# A nanobody against an Imm8 family immunity protein

The target was an Imm8 family immunity protein from Rhizobium. Its binding site lay along a helix that mixes small hydrophobic and charged side chains, and extended onto a neighbouring strand.

Target sequence: MKAKVTKIRPLNFSFDGYTPENVSHFYFPAEALIGPEDNDGAEIFSFEVSSPSWFAENQLDRPRFARHWIFMDCYDEIALKALIVETVETVESIEGECWEDIATKLSRFMFWEFEDYQPYNP

Starting nanobody sequence: QVQLVESGGGLVQSGDSLRLSCTASGRDFSRYVMGWYRQAPGKRRELVADILRYDFTFYADSVKGRFTISRDNTKDTVYLQMNSLKPEDTAVYYCNARRILLRLNYWGKGTQVTVSS

Modelled complex:
């Protein structure tokens, strides 16, 4: 099965015309809308984007995992979007997989809105 | 191992249109970020336009509204439609193919575009 990325967007602004005040010290939360290639539906995969300098200043008062986090030394919208697109390509190449299998693999990189959902029905 | 061959450059007058083509040899053309860059004499090579899988596109501010990048994955070809050309668009135009995760980066030899006033 193949997947399709329909949107990549920051949560609180638009990429159109955007440049951070400091291209080497920035942060924003974002999401990618990804679903099966043959379907108009998409599911939300959330992530954080920052420079390492911002992360060190704001997140590293203690050891922590940088889960669902994309680092860039300098802000580059093209490189950000290309990373996400190429990551989807990496996980979609296995024959016989359903959408849930692909989405589970994507959850290694981004927070899938249905991550760890268990339909517990005794 | 991707080889890129540009074509369609030439001498045109200000206000004219020109269409560049770049044909890739190699597998998995649709997976590459394809782009056009340009370099005028004495200047750095600069991004003109990129196109990603799923047709996400990016343009330099200097060409927005005038240039359009597109790709045809059945022909392994990326195009740059250049409208309303200006003398400042005069440059060697290079085709670029890259894969970010694999750190692959390939360049064509370039094609000259000259815009006379």
């Amino acid at each position: 099965m193949k997947a399709k990325v329909t949107k990549i967007r920051p949560l609180n602004f638009s990429f159109d015309g955007y440049t951070p005040e400091n291209v080497s010290h920035f942060y924003f939360p974002a999401e990618a809308l990804i679903g099966p290639e043959d379907n108009d539906g998409a599911e939300i995969f959330s992530f954080e984007v920052s420079s390492p300098s911002w992360f060190a200043e704001n997140q590293l008062d203690r050891p922590r995992f940088a889960r669902h986090w994309i680092f860039m030394d300098c802000y580059d919208e093209i490189a950000l979007k290309a990373l996400i697109v190429e990551t989807v390509e990496t996980v979609e190449s296995i024959e016989g997989e359903c959408w849930e299998d692909i989405a589970t693999k994507l959850s290694r990189f981004m927070f899938w809105e249905f991550e760890d959902y268990q339909p517990y029905n005794p | 191992q991707v080889q890129l061959v540009e074509s369609g450059g030439g001498l045109v007058q200000s206000g004219d249109s020109l269409r560049l083509s770049c044909t890739a040899s190699g597998r998995d053309f649709s997976r590459y970020v394809m782009g056009w860059y340009r370099q005028a004499p004495g200047k750095r090579r600069e991004l003109v336009a990129d196109i990603l899988r799923y047709d996400f596109t990016f343009y330099a501010d200097s060409v927005k509204g005038r240039f359009t990048i597109s790709r045809d994955n059945t022909k392994d070809t990326v195009y740059l439609q250049m409208n309303s050309l200006k003398p400042e668009d005069t440059a060697v135009y290079y085709c670029n193919a890259r894969r970010i995760l694999l750190r692959l980066n390939y360049w064509g030899k370039g094609t000259q575009v000259t815009v006379s006033s």

Residues are numbered sequentially along each chain, without an antibody numbering scheme. Initially, the binder's CDR2 covered the target from Glu77 to Val85 and reached the strand at Val5 and Ile8, while CDR1 and CDR3 met the acidic patch formed by Glu86 and Glu89.

All structures and effects on binding were computed, and none was measured. Each candidate was made by mutating the baseline, the best binder so far, and was compared with it.

## 1. L52Y

Leu52, in the binder's CDR2, rested against target Lys81 and Ala82. With tyrosine in its place, the modelled interface deteriorated, and no reliable binding pose emerged. The ring may have been too bulky for a position so close to the helix.

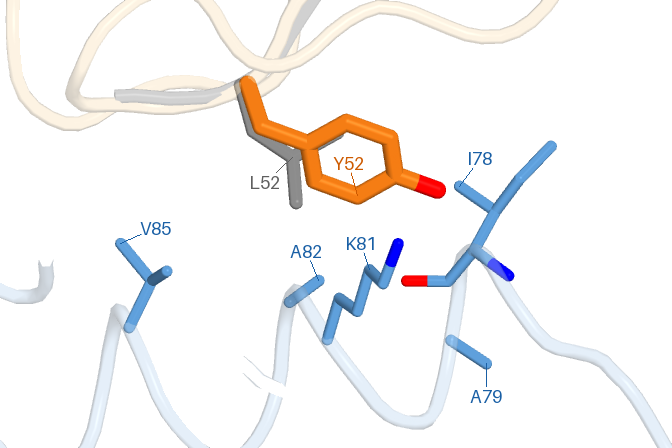
L52Y overlaid on the baseline pose, with the old side chain in gray, the new one in orange and target Ile78, Ala79, Lys81, Ala82 and Val85 in blue. Dashes in these pictures mark polar contacts in a single prediction; some don't hold up in repeat predictions, and the text doesn't count them.

## 2. L52D+F58V

Aspartate replaced Leu52 over target Lys81 and Ala82, and valine replaced Phe58, a CDR2 residue touching target Glu77 and Ile78. The pair was predicted to be damaging, and the binder could not be placed with confidence. Both mutations removed hydrophobic surface, a plausible cause, though their effects could not be separated.

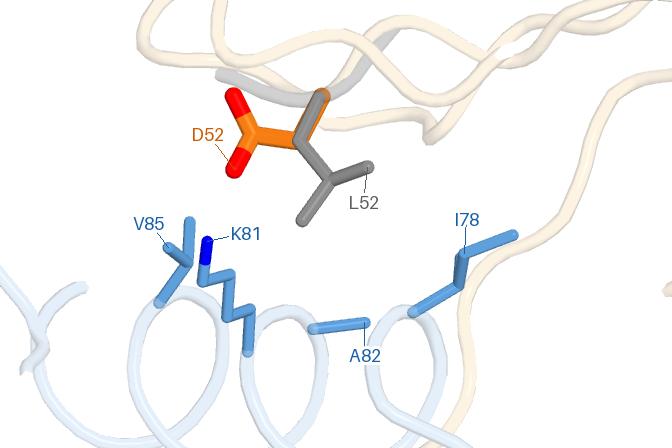
L52D overlaid on the baseline pose, beside target Ile78, Lys81, Ala82 and Val85.

## 3. L101I

Leu101 in CDR3 lay against target Leu83 and Glu86, with a backbone hydrogen bond to the latter. Changing it to isoleucine left the modelled interface essentially unchanged, and the baseline was kept. Ile101 preserved these contacts, suggesting that either branched shape fitted. Binder Arg99 added a salt bridge to target Glu86, and Ile100 reached target Ala82, without net benefit.

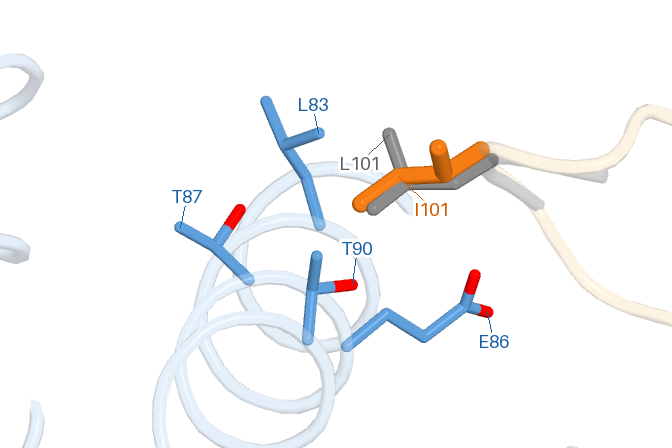
L101I with target Leu83, Glu86, Thr87 and Thr90.

## 4. I100H

Histidine was substituted for Ile100 in CDR3, which touched target Glu86 and hydrogen-bonded to it through the backbone. The modelled interface deteriorated, leaving the pose uncertain. Histidine can offer the same backbone bond, so its flat, polar side chain was the likelier problem.

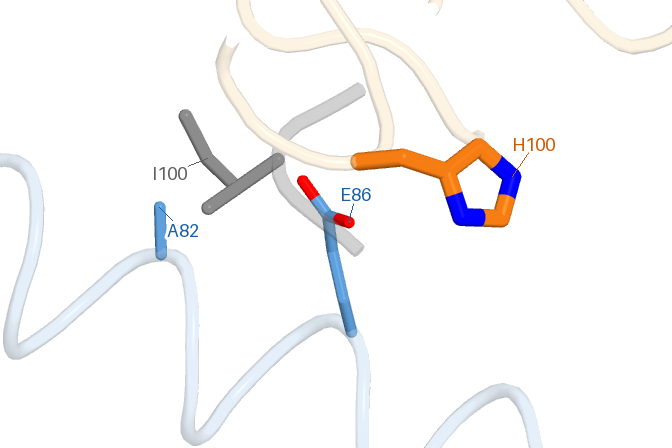
I100H overlaid on the baseline pose, near target Ala82 and Glu86.

## 5. L52W

This candidate put tryptophan where binder Leu52 met target Lys81 and Ala82. The mutation was predicted to be damaging and gave no dependable pose. As with tyrosine, crowding was a reasonable explanation: a large ring could hold the loop away from the helix.

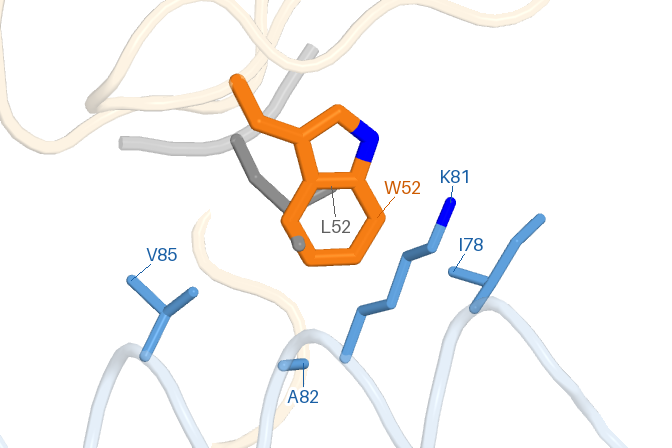
L52W with target Ile78, Lys81, Ala82 and Val85.

## 6. F56P

Phe56 in CDR2 spanned the target's strand and helix, contacting Val5, Ile8 and Val85. When it became proline, the modelled interface deteriorated and the binding geometry was unresolved. Proline probably could not cover this hydrophobic patch, and it may also have distorted the binder's backbone.

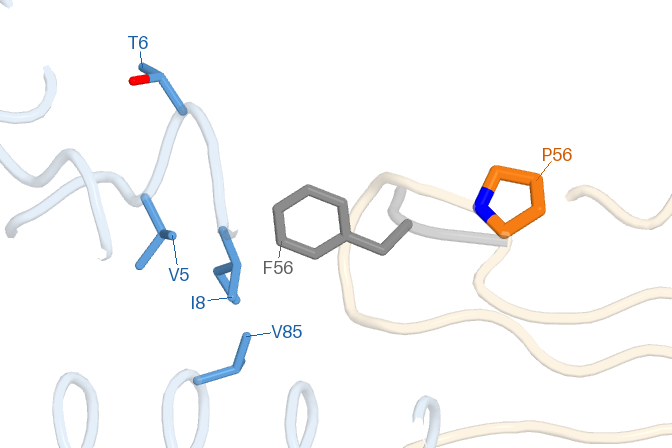
F56P overlaid on the baseline pose, facing target Val5, Thr6, Ile8 and Val85.

## 7. R98I

Arg98 in CDR3, which only grazed target Ile78 and Glu86, was changed to isoleucine. This was predicted to be damaging, with no well-defined pose. The sparse contacts did not explain the loss, although arginine may have supported the loop or complemented the site's negative charge.

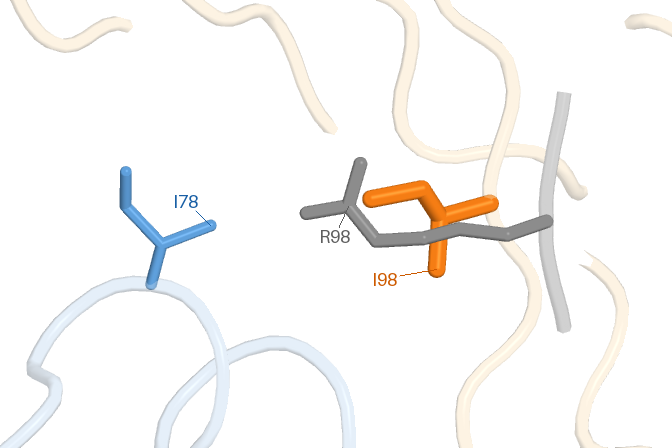
R98I near target Ile78.

## 8. I100N

Asparagine took the place of binder Ile100, the residue that lay against target Glu86 and bonded to it through the backbone. The modelled interface deteriorated, and new contacts could not be assigned. Taken with the histidine result, this suggested that the position preferred an aliphatic side chain to a polar one.

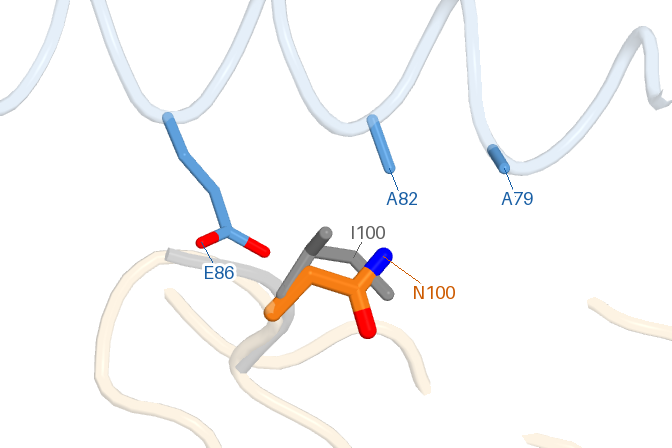
I100N overlaid on the baseline pose, beside target Ala79, Ala82 and Glu86.

## 9. L52Y+L102V

Tyrosine again replaced Leu52 over target Lys81 and Ala82, now alongside valine at Leu102, a CDR3 residue in marginal contact with target Glu86. The combination was predicted to be damaging and lacked a trustworthy pose. L52Y had been unfavorable alone and could account for this; valine did not rescue it.

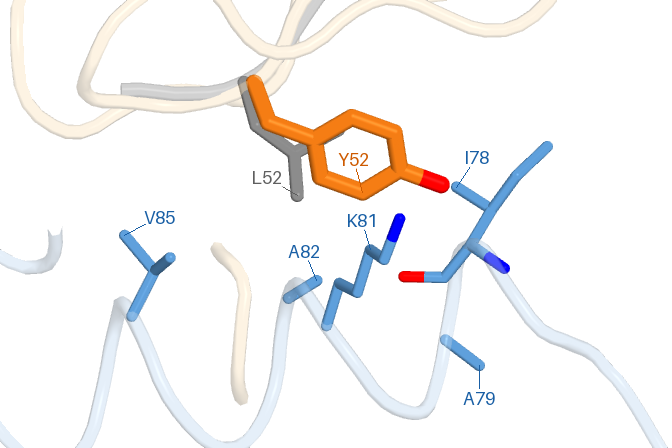
L52Y from the double mutant, overlaid on the baseline pose near target Ile78, Lys81, Ala82 and Val85.

## 10. F58L+L101P

Binder Phe58, next to target Glu77 and Ile78, became leucine. Leu101, which touched target Leu83 and Glu86 and made a backbone hydrogen bond to Glu86, became proline. The modelled interface deteriorated, and the binder's placement was uncertain. Proline lacks the amide hydrogen needed to donate such a bond, a plausible cause, but neither mutation was tested alone.

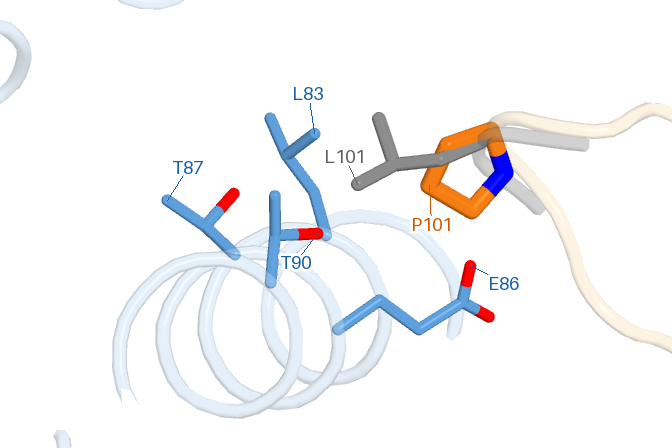
L101P overlaid on the baseline pose, with target Leu83, Glu86, Thr87 and Thr90.

## 11. Y54R

Tyr54 in CDR2 hydrogen-bonded to the backbone of target Ala3 and leaned on Lys4, Val5 and Val85. Arginine here was predicted to be damaging, and no convincing pose was found. It may have covered the valines poorly while bringing positive charge near Lys4.

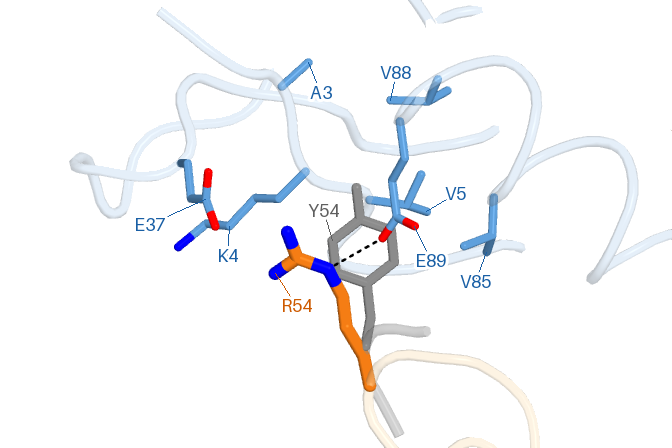
Y54R among target residues including Ala3, Lys4, Val5 and Val85.

## 12. F58K

Lysine replaced binder Phe58, whose ring lay against target Glu77 and Ile78. The modelled interface improved greatly, and this candidate became the baseline. Lys58 kept the contact with Glu77 and formed a salt bridge to it. Elsewhere, binder Arg53 gained a salt bridge to target Glu89, and Ile100 settled against target Ala82. A flexible, positive side chain probably suited this acidic end of the helix better than an aromatic ring did.

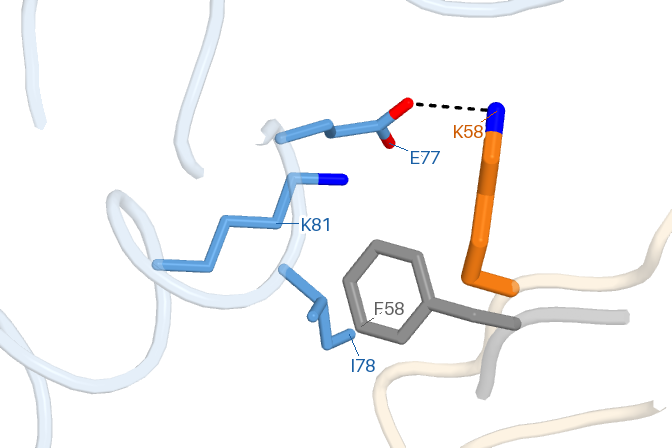
F58K with target Glu77, Ile78 and Lys81.

## 13. F56G

In the new baseline, binder Phe56 covered the target strand from Val5 through Ile8, as well as Val85. Mutation to glycine was predicted to be severely damaging and left no reliable pose. As with proline, the likely cost was the loss of a large hydrophobic surface, perhaps compounded here by a looser backbone.

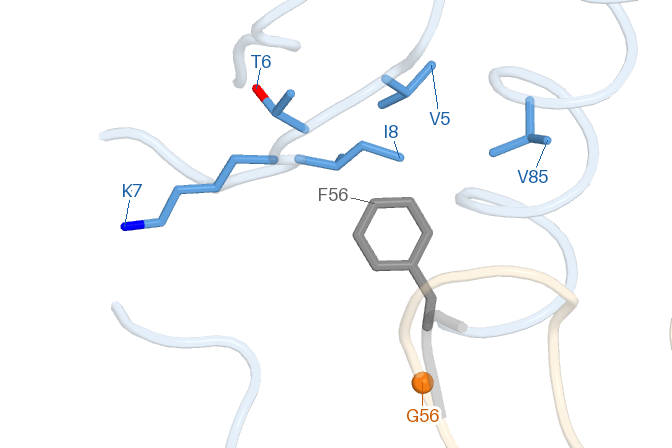
F56G with target Val5, Thr6, Lys7, Ile8 and Val85.

## 14. R53Q

Arg53 in CDR2 touched target Val85 and Glu89 and formed salt bridges with Glu89 and Glu92. Glutamine was predicted to be tolerated but offered no advantage, so arginine stayed. Gln53 retained the Val85 contact and hydrogen-bonded to Glu89, while binder Phe56 traded target Thr6 and Lys7 for Lys81. The salt bridges apparently added little beyond what a neutral hydrogen bond could supply.

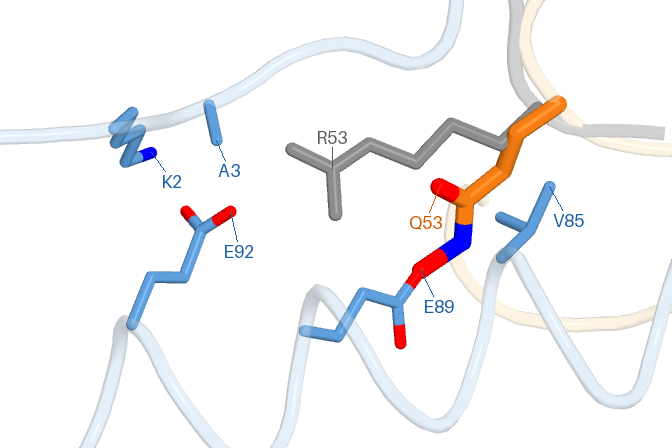
R53Q with target Lys2, Ala3, Val85, Glu89 and Glu92.

## 15. L52F+I100K

Phenylalanine replaced Leu52, then in contact with target Ile78, Lys81 and Ala82. Lysine replaced Ile100, which lay on target Ala79, Ala82 and Glu86 and kept its backbone bond to Glu86. The modelled interface deteriorated sharply, with no credible pose. Either mutation could have been responsible, since rings at position 52 and polar residues at position 100 had each fared poorly alone.

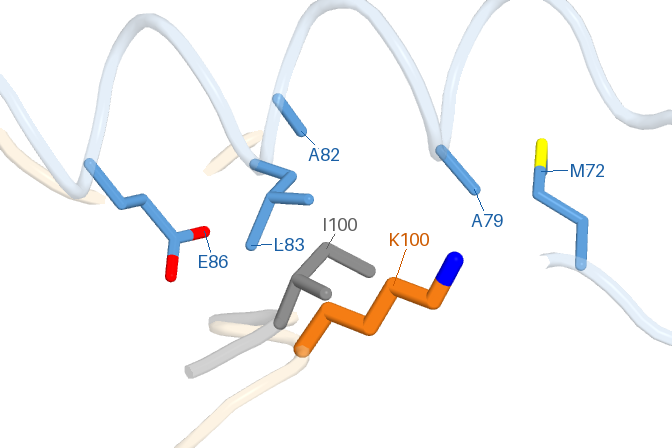
I100K overlaid on the baseline pose, near target Met72, Ala79, Ala82, Leu83 and Glu86.

## 16. T57I+L102N

Thr57 in CDR2, which had no consistent target contact, became isoleucine, and Leu102, which only brushed target Glu86, became asparagine. The pair was predicted to be advantageous and joined F58K in the baseline. Neither new residue made a lasting contact with the target, although binder Phe56 gained one with target Lys81. The benefit may have come indirectly through loop shape, and it could not be assigned to either mutation.

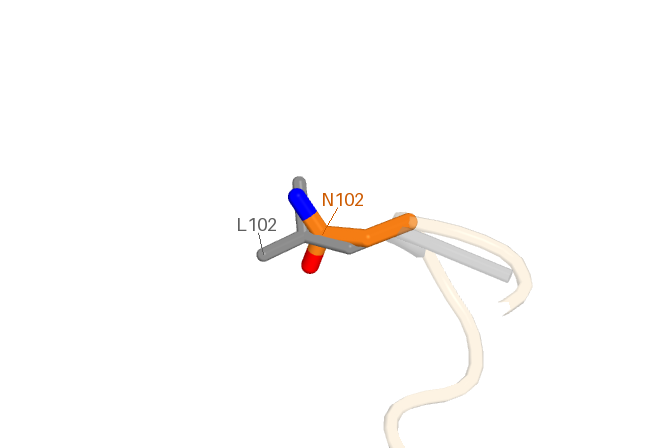
L102N, with no target residue close enough to be drawn.

## 17. F56W

Binder Phe56, now resting on target Val5, Ile8, Lys81 and Val85, was enlarged to tryptophan. The modelled interface improved, and the mutation was kept. Trp56 contacted Ile8, Lys81 and Val85 but no longer Val5. Its broader ring probably filled the space between strand and helix better, consistent with the losses seen for proline and glycine.

Other contacts shifted too. Binder Arg53 gained a hydrogen bond to the backbone of target Val5 and stopped packing against Val85 and Glu89, while binder Arg31 lost a salt bridge to target Glu92. Target Asp76 formed a salt bridge with binder Arg98 but also lay near the like-charged binder Asp50.

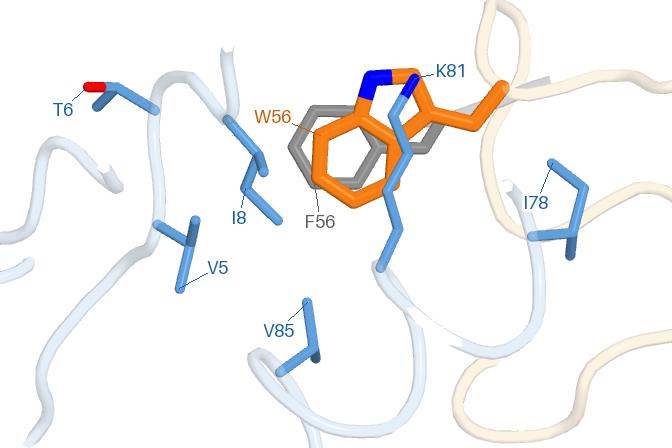
F56W with target Val5, Thr6, Ile8, Ile78, Lys81 and Val85.

## The resulting design and the target's preferences

The best design was candidate 17, carrying F56W+T57I+F58K+L102N. Its modelled interface was greatly improved over the start, and its pose was predicted with confidence.

Final nanobody sequence: QVQLVESGGGLVQSGDSLRLSCTASGRDFSRYVMGWYRQAPGKRRELVADILRYDWIKYADSVKGRFTISRDNTKDTVYLQMNSLKPEDTAVYYCNARRILNRLNYWGKGTQVTVSS

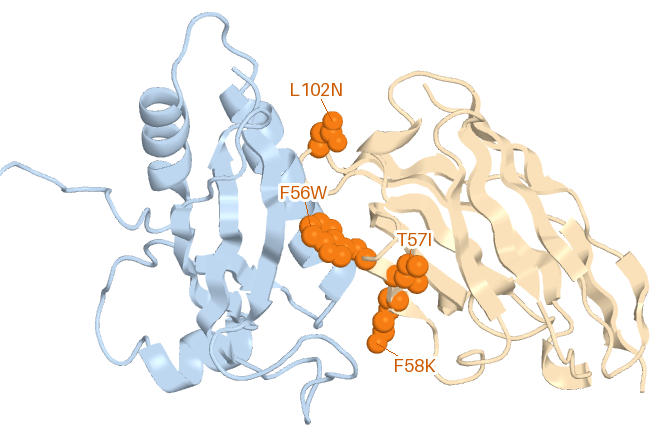
The whole final complex, with the target in pale blue, the binder in pale orange and the side chains that differ from the start as orange spheres.

The predictions favored a closely fitted hydrophobic centre. Binder position 56 did best with a large aromatic residue, tryptophan, against target Ile8, Lys81 and Val85. The helix favored aliphatic partners: Leu52 over target Lys81 and Ala82, Ile100 over Ala79, Ala82 and Leu83, and leucine or isoleucine at position 101 beside Leu83. The backbone at positions 100 and 101 hydrogen-bonded to target Glu86.

Around this centre, the favored design set positive side chains against target acids, with Arg31 and Arg99 at Glu89 and Arg98 at Asp76. Lysine at position 58 gave the largest predicted gain, although in the final model it lay against target Ile78 without the Glu77 salt bridge. Position 53 accepted either arginine or glutamine.

The predictions disfavored large rings at binder position 52, proline or glycine at 56, polar residues at 100 and isoleucine at 98. Tyrosine was preferred to arginine at 54, although it was not among the final contacts. Aspartate at 52 and proline at 101 were also suspect, but both appeared only in double mutants.